The target, a LURP-one-related family protein from Nocardia, reads: MRFVMRQRVLSLGQDYWVTDSAGNRVFLVDGKVLTFRRRFQLRGPGGEIYAVAHRRLIALRDTMVVRSGGRHAATVRTKLFSPVRHSFTIALANGERWVARGDLIEKNNTLEGPQGVVAHTSHRWFRIRDSYGVEIYHPDVPLALALVVCIDEMVAAERARE

The starting binder, a 67-residue miniprotein, reads: PVFAFIFKRRRRPGDKSSSFNSPADQPFFELFASLLKRGGGRLTEADAELLARASFDPDAARALLAQ

This is the structural model for those sequences.
Amino acid sequence: MRFVMRQRVLSLGQDYWVTDSAGNRVFLVDGKVLTFRRRFQLRGPGGEIYAVAHRRLIALRDTMVVRSGGRHAATVRTKLFSPVRHSFTIALANGERWVARGDLIEKNNTLEGPQGVVAHTSHRWFRIRDSYGVEIYHPDVPLALALVVCIDEMVAAERARE
Amino acid sequence: PVFAFIFKRRRRPGDKSSSFNSPADQPFFELFASLLKRGGGRLTEADAELLARASFDPDAARALLAQ
């Protein structure tokens, strides 16, 4: 019994398919789960790798580090001592700082940058239990998607510890 | 704005990698695209429930496509 539970935990992971508005698959999020670390890759149809993200715990803050094109792209960190739960800061390699918040009731996430909203997630357009819609207002769509997935993963991890 | 849909799938025990165009997932995404087309780019609550039941179950998805 105990042996089987350990194997199941080590082998469990989540993949995500991303479609366009017509339902065509355009990206795959290929996730790997090791005992202490979570890593995913955002992939295109030809096996292209648009982004890689991995989880860290740095100074008691849950952290996701995102790389793209072989370079550092962003760091996502949970807010320490925030009165708003499921709040995150995003430090982009270009020096911009974005903020993300999750809404537990509607399972909505919003990413905001200095020029306004970068992305919304919502179950309003799509009511399948393990899926959601995303609106993206930023020109770098693969980066915005990778960050949305990071936030979704970090919110899920916070809920699992509650 | 660019609209996208994100579908989560739990990886099966022993599955070490995912394929972008997995044949096991093809019937589900065909059903999804068919329902979107029928609904003019939107899903009814009933269609979303059908998709939830057929999520990553190719036999259920094929059965619904045959209707």

The binder lays a strand between two target strands, hydrogen-bonding to the backbone of W17 and T19 on one side and Y132, V134 and I136 on the other. A loop and two helices cover the neighboring surface. All structures and binding effects here are computed, and only experiments could confirm them. Each trial alters the template, the best design so far.

## Trial 1: two hydroxyls

What should we expect from F5Y+F32Y? Probably weaker binding. In the template, the binder's strand residue F5 and helix residue F32 both touch target F126. The variant cannot be placed reliably. A hydroxyl may be unwelcome here, but we cannot say which.

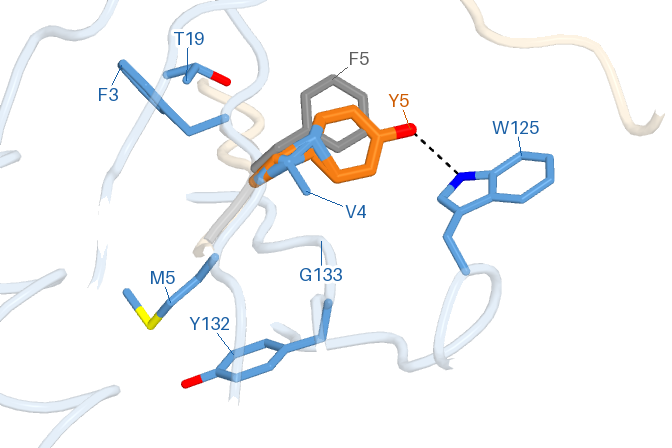
F5Y near target T19, W125 and Y132, with the old side chain gray, the new one orange and target residues blue. The close-ups each come from a single predicted structure, whose polar contacts are dashed; the text follows the consensus of the predictions, so the two can differ.

## Trial 2: the N-terminus

Is a colleague right that P1L binds more poorly than the template? The prediction agrees. The binder's first residue keeps its contact with target Y137 and adds E135, so these contacts do not explain the loss.

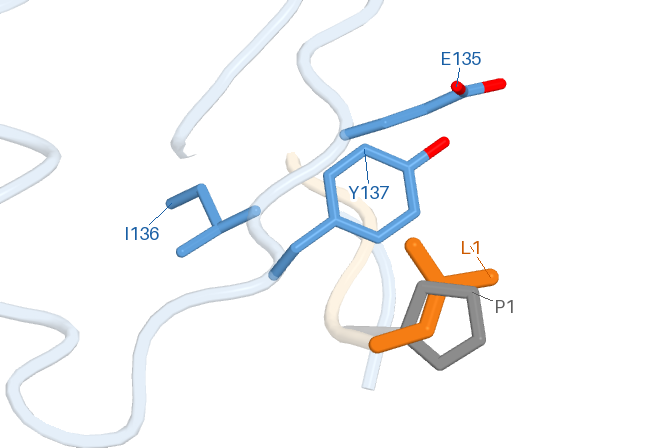
P1L beside target E135, I136 and Y137.

## Trial 3: the long loop

Does binding get better or worse with R11H+F20Y? Worse, most likely. Binder R11 forms salt bridges with target D15 and D30, while F20 lies against target R25 through L28. The variant has no dependable placement. Shorter, mostly neutral histidine would struggle to replace those bridges, though the tyrosine may also contribute.

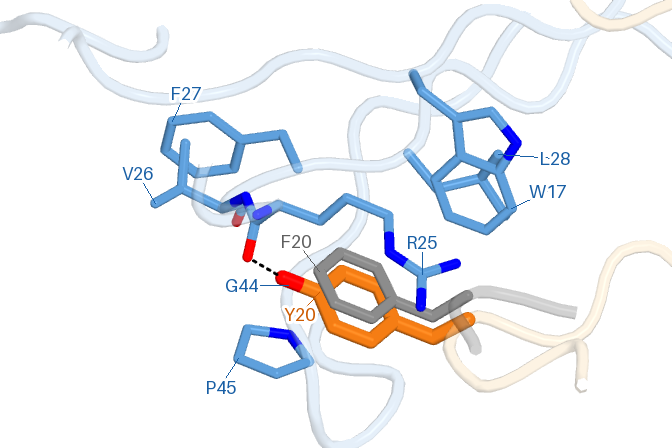
F20Y among target W17, R25, F27 and P45.

## Trial 4: a loop serine

If we make S18V, do we lose affinity? No, predicted affinity holds about level, and the template stays. Binder S18 hydrogen-bonds to target D15 and touches L28. Valine gives up the bond but touches both residues and W17, perhaps an even trade.

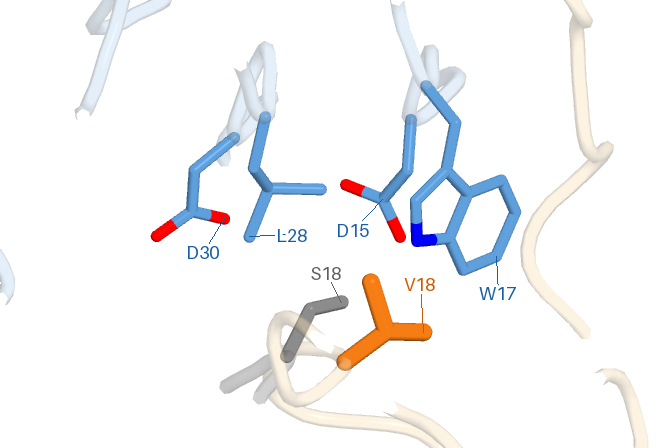
S18V near target D15, W17 and L28.

## Trial 5: the strand's end

What is the likely outcome of K8I? Much weaker predicted binding. Binder K8 runs past target Y16 and Y132 and forms a salt bridge with D152. With isoleucine, the binding mode becomes uncertain, suggesting that this acidic neighborhood needs lysine's reach and charge.

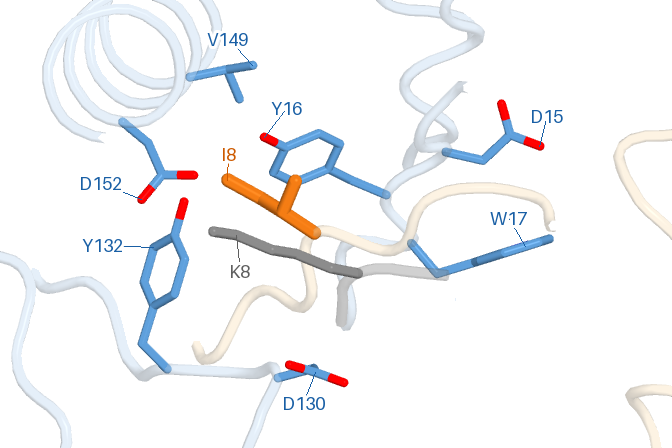
K8I, laid onto the earlier pose, near target Y16, D130, Y132 and D152.

## Trial 6: another positive charge

Does R9K bind more poorly, as a colleague suspects? No, it is predicted to bind more strongly, and becomes the template. This binder loop position keeps its backbone bond to target D15 and its contact with W17, but loses the D15 salt bridge. The benefit may lie elsewhere: binder L43 now meets target W125, and binder S55 bonds to R129.

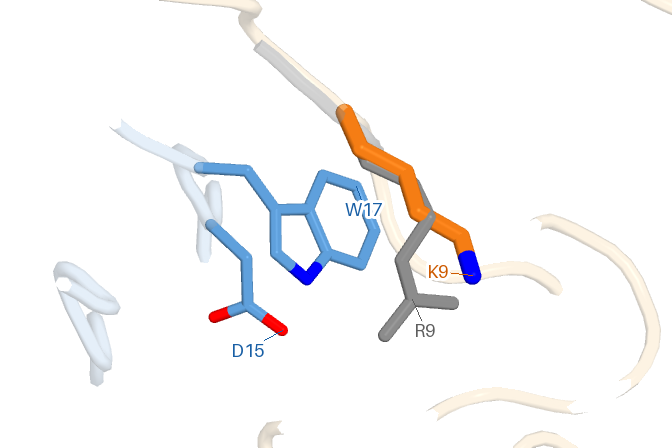
R9K beside target D15 and W17.

## Trial 7: strand and loop

Is I6A+S18R better or worse? Far worse, by prediction. Binder I6 nestles among target Y16, V18, Y132 and V134, and binder S18 now bonds to D30. No trustworthy pose emerges for the variant. Alanine would leave that hydrophobic patch underfilled, but the bulky arginine could also be responsible.

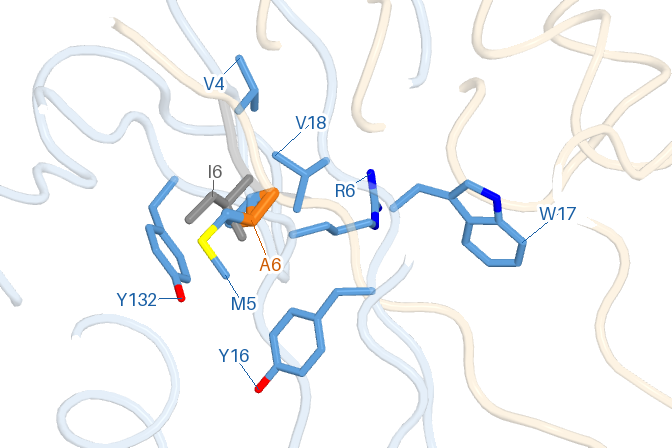
I6A near target Y16, V18 and Y132.

## Trial 8: two rings

Do we lose affinity with F7I+F28I? Yes, predicted affinity falls sharply. Binder position 7 keeps its backbone bond to target W17, but trades contacts with T19 and S131 for W17. In the first helix, position 28 lets go of target I128 and R129. Isoleucine may lack the reach, though the two effects are entangled.

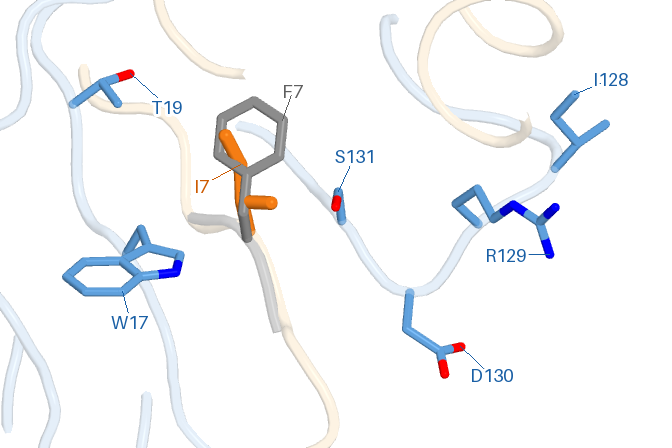
F7I among target W17, T19 and S131.

## Trial 9: mid-strand

What do we expect of F5A? Probably diminished binding. The binder's backbone bond to target T19 survives, but the ring's contacts with S21 and W125 give way to one with F126. Backbone pairing apparently needs side-chain support here.

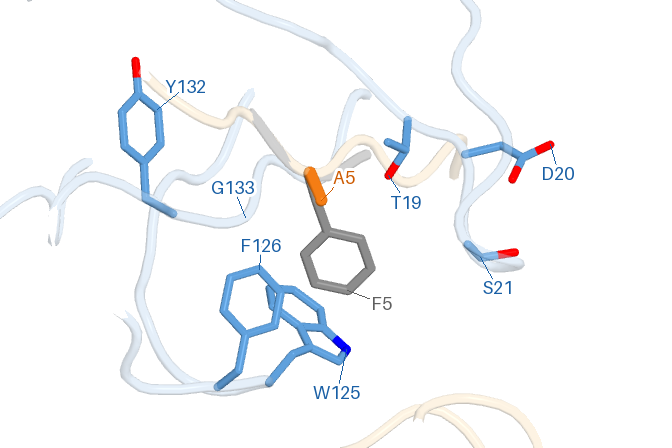
F5A near target T19, S21, W125 and F126.

## Trial 10: the first helix

Would you agree that F28Y binds more poorly? The prediction says yes, by a wide margin. Binder position 28 leaves target I128 and R129 for R6, and the binder's strand picks up the target's N-terminus. That suggests a displaced binder, perhaps because the hydroxyl fits badly at the original site.

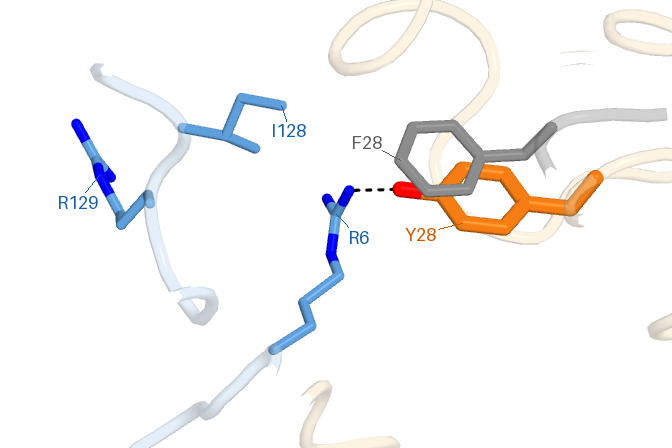
F28Y with target R6, I128 and R129.

## Trial 11: a helix glutamine

Does Q26M help or hurt binding? Most likely neither, so the template stands. Binder Q26 hydrogen-bonds to target R25, which methionine only grazes. That bond seems to be worth little.

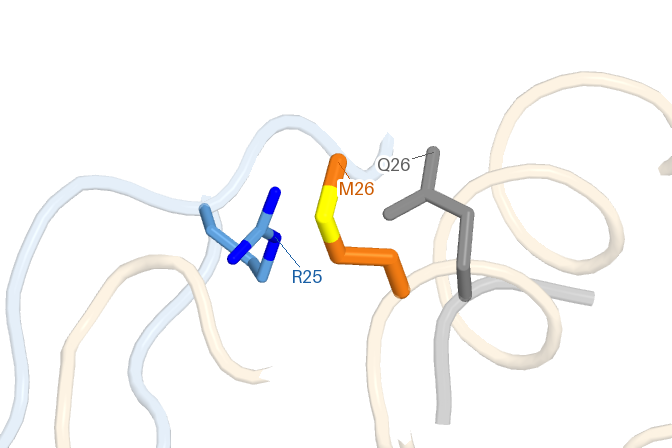
Q26M beside target R25.

## Trial 12: two sites along the chain

If we make A4S+K9W, does affinity suffer? Yes, heavily, in the prediction. Binder A4 pairs with the backbone of target V134, and K9 with that of D15. The variant's position is unresolved. Serine adds polarity beside a hydrophobic residue and tryptophan swaps charge for bulk, so either could be responsible.

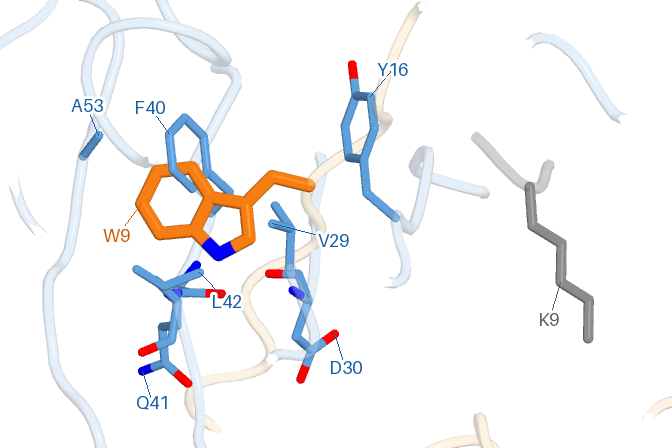
K9W, laid onto the earlier pose, near target Y16, V29 and D30.

## Trial 13: between two basic residues

What is the expected effect of R10P? Probably improved binding, and we carry it forward. Neither residue at this binder loop position makes lasting contact with the target. Proline restricts the backbone, so it may steady the loop between binder K9 and R11.

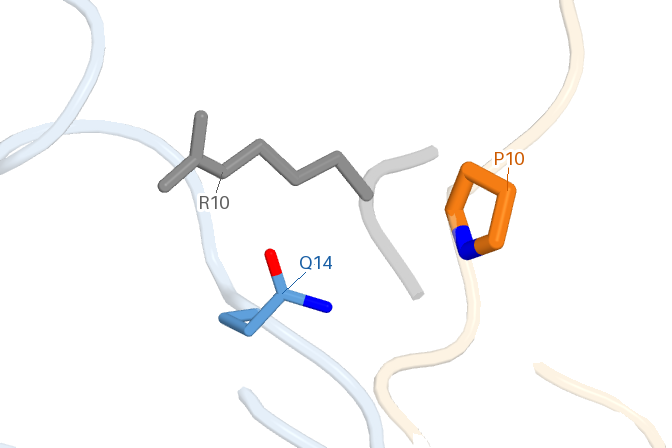
R10P near target Q14.

## Trial 14: position 7 alone

Is it true that F7I alone binds more poorly than the present template? Yes, as modelled. The binder again keeps its backbone bond to target W17 and loses T19 and S131, this time touching F126. Binder I6 also loses target V18, as in trial 8. The flat ring appears to seat the strand better than a branched side chain.

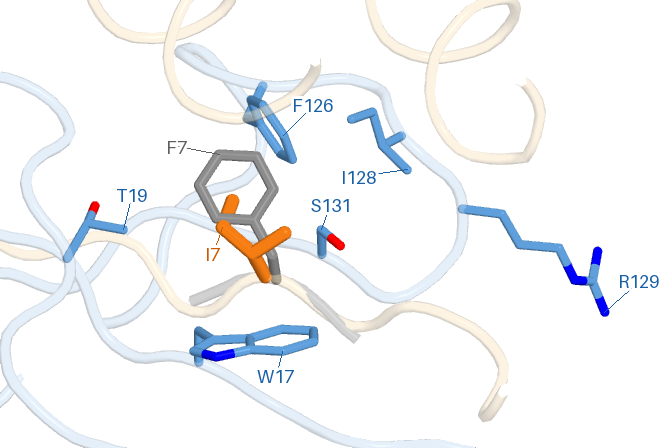
F7I near target W17, T19, F126 and S131.

## Trial 15: the loop's ring

Which way does binding move with F20W? Toward stronger, most likely, giving a new template. The binder's larger ring keeps target R25, V26, F27, G44 and P45, and swaps L28 for W17. Its backbone bond shifts from W17 to R25. Tryptophan plausibly covers this broad patch more fully.

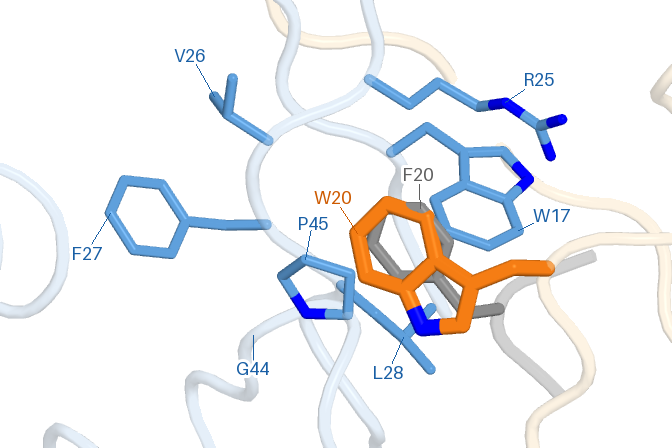
F20W against target W17, R25, F27, G44 and P45.

## Trial 16: early in the strand

Does F3A cost us affinity? Yes, predicted affinity drops. Binder position 3 gains a backbone bond to target S21 but loses the ring's contact with E135. Binder K8 also ends up near the like charge of target K107. Either could outweigh the new bond.

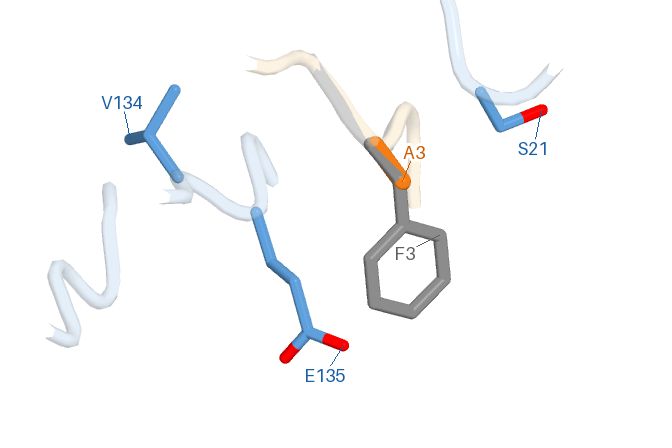
F3A near target S21, V134 and E135.

## Trial 17: two alanines

What should A4L+A33T do? Probably improve binding, and both substitutions are kept. Binder L4 retains the backbone bond to target V134 and reaches hydrophobic V18 and L145. In the first helix, T33 settles against target G23, which alanine only brushed. Both additions look useful, but neither is tested alone.

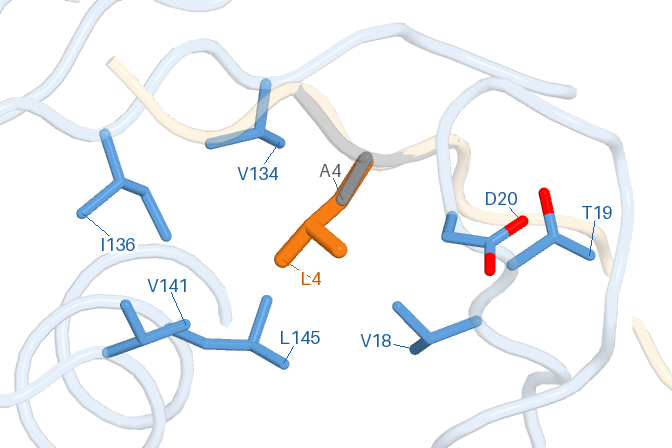
A4L among target V18, V134 and L145.

## What this target wants

The best design carries A4L+R9K+R10P+F20W+A33T and is predicted to bind far better than the start: PVFLFIFKKPRRPGDKSSSWNSPADQPFFELFTSLLKRGGGRLTEADAELLARASFDPDAARALLAQ

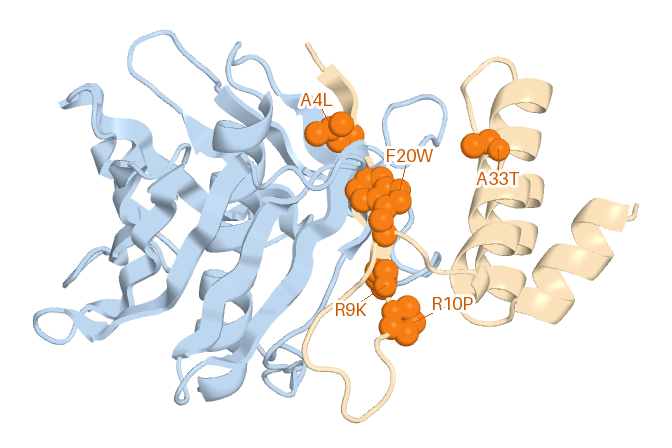
The final complex, with the target pale blue, the binder pale orange and substituted side chains as orange spheres.

The predictions favor a binder strand paired with the target on both edges. One face carries phenylalanines at 3, 5 and 7. The other offers aliphatic side chains, L4 and I6, to target Y16, V18, V134 and L145, although their evidence comes from paired substitutions.

Beyond these, the favored binder has lysines at 8 and 9 and arginine at 11, near target D130, D15 and D30. It has proline at 10, tryptophan at 20, and phenylalanine at 28 against target I128 and R129. Positions 18 and 26 each tolerate a hydrophobic replacement.

The predictions argue against shrinking the strand's rings, removing the charge at 8, or replacing P1 with leucine. They also counsel caution with tyrosine: every variant that swaps it for an interface phenylalanine fares worse, although only F28Y isolates the effect.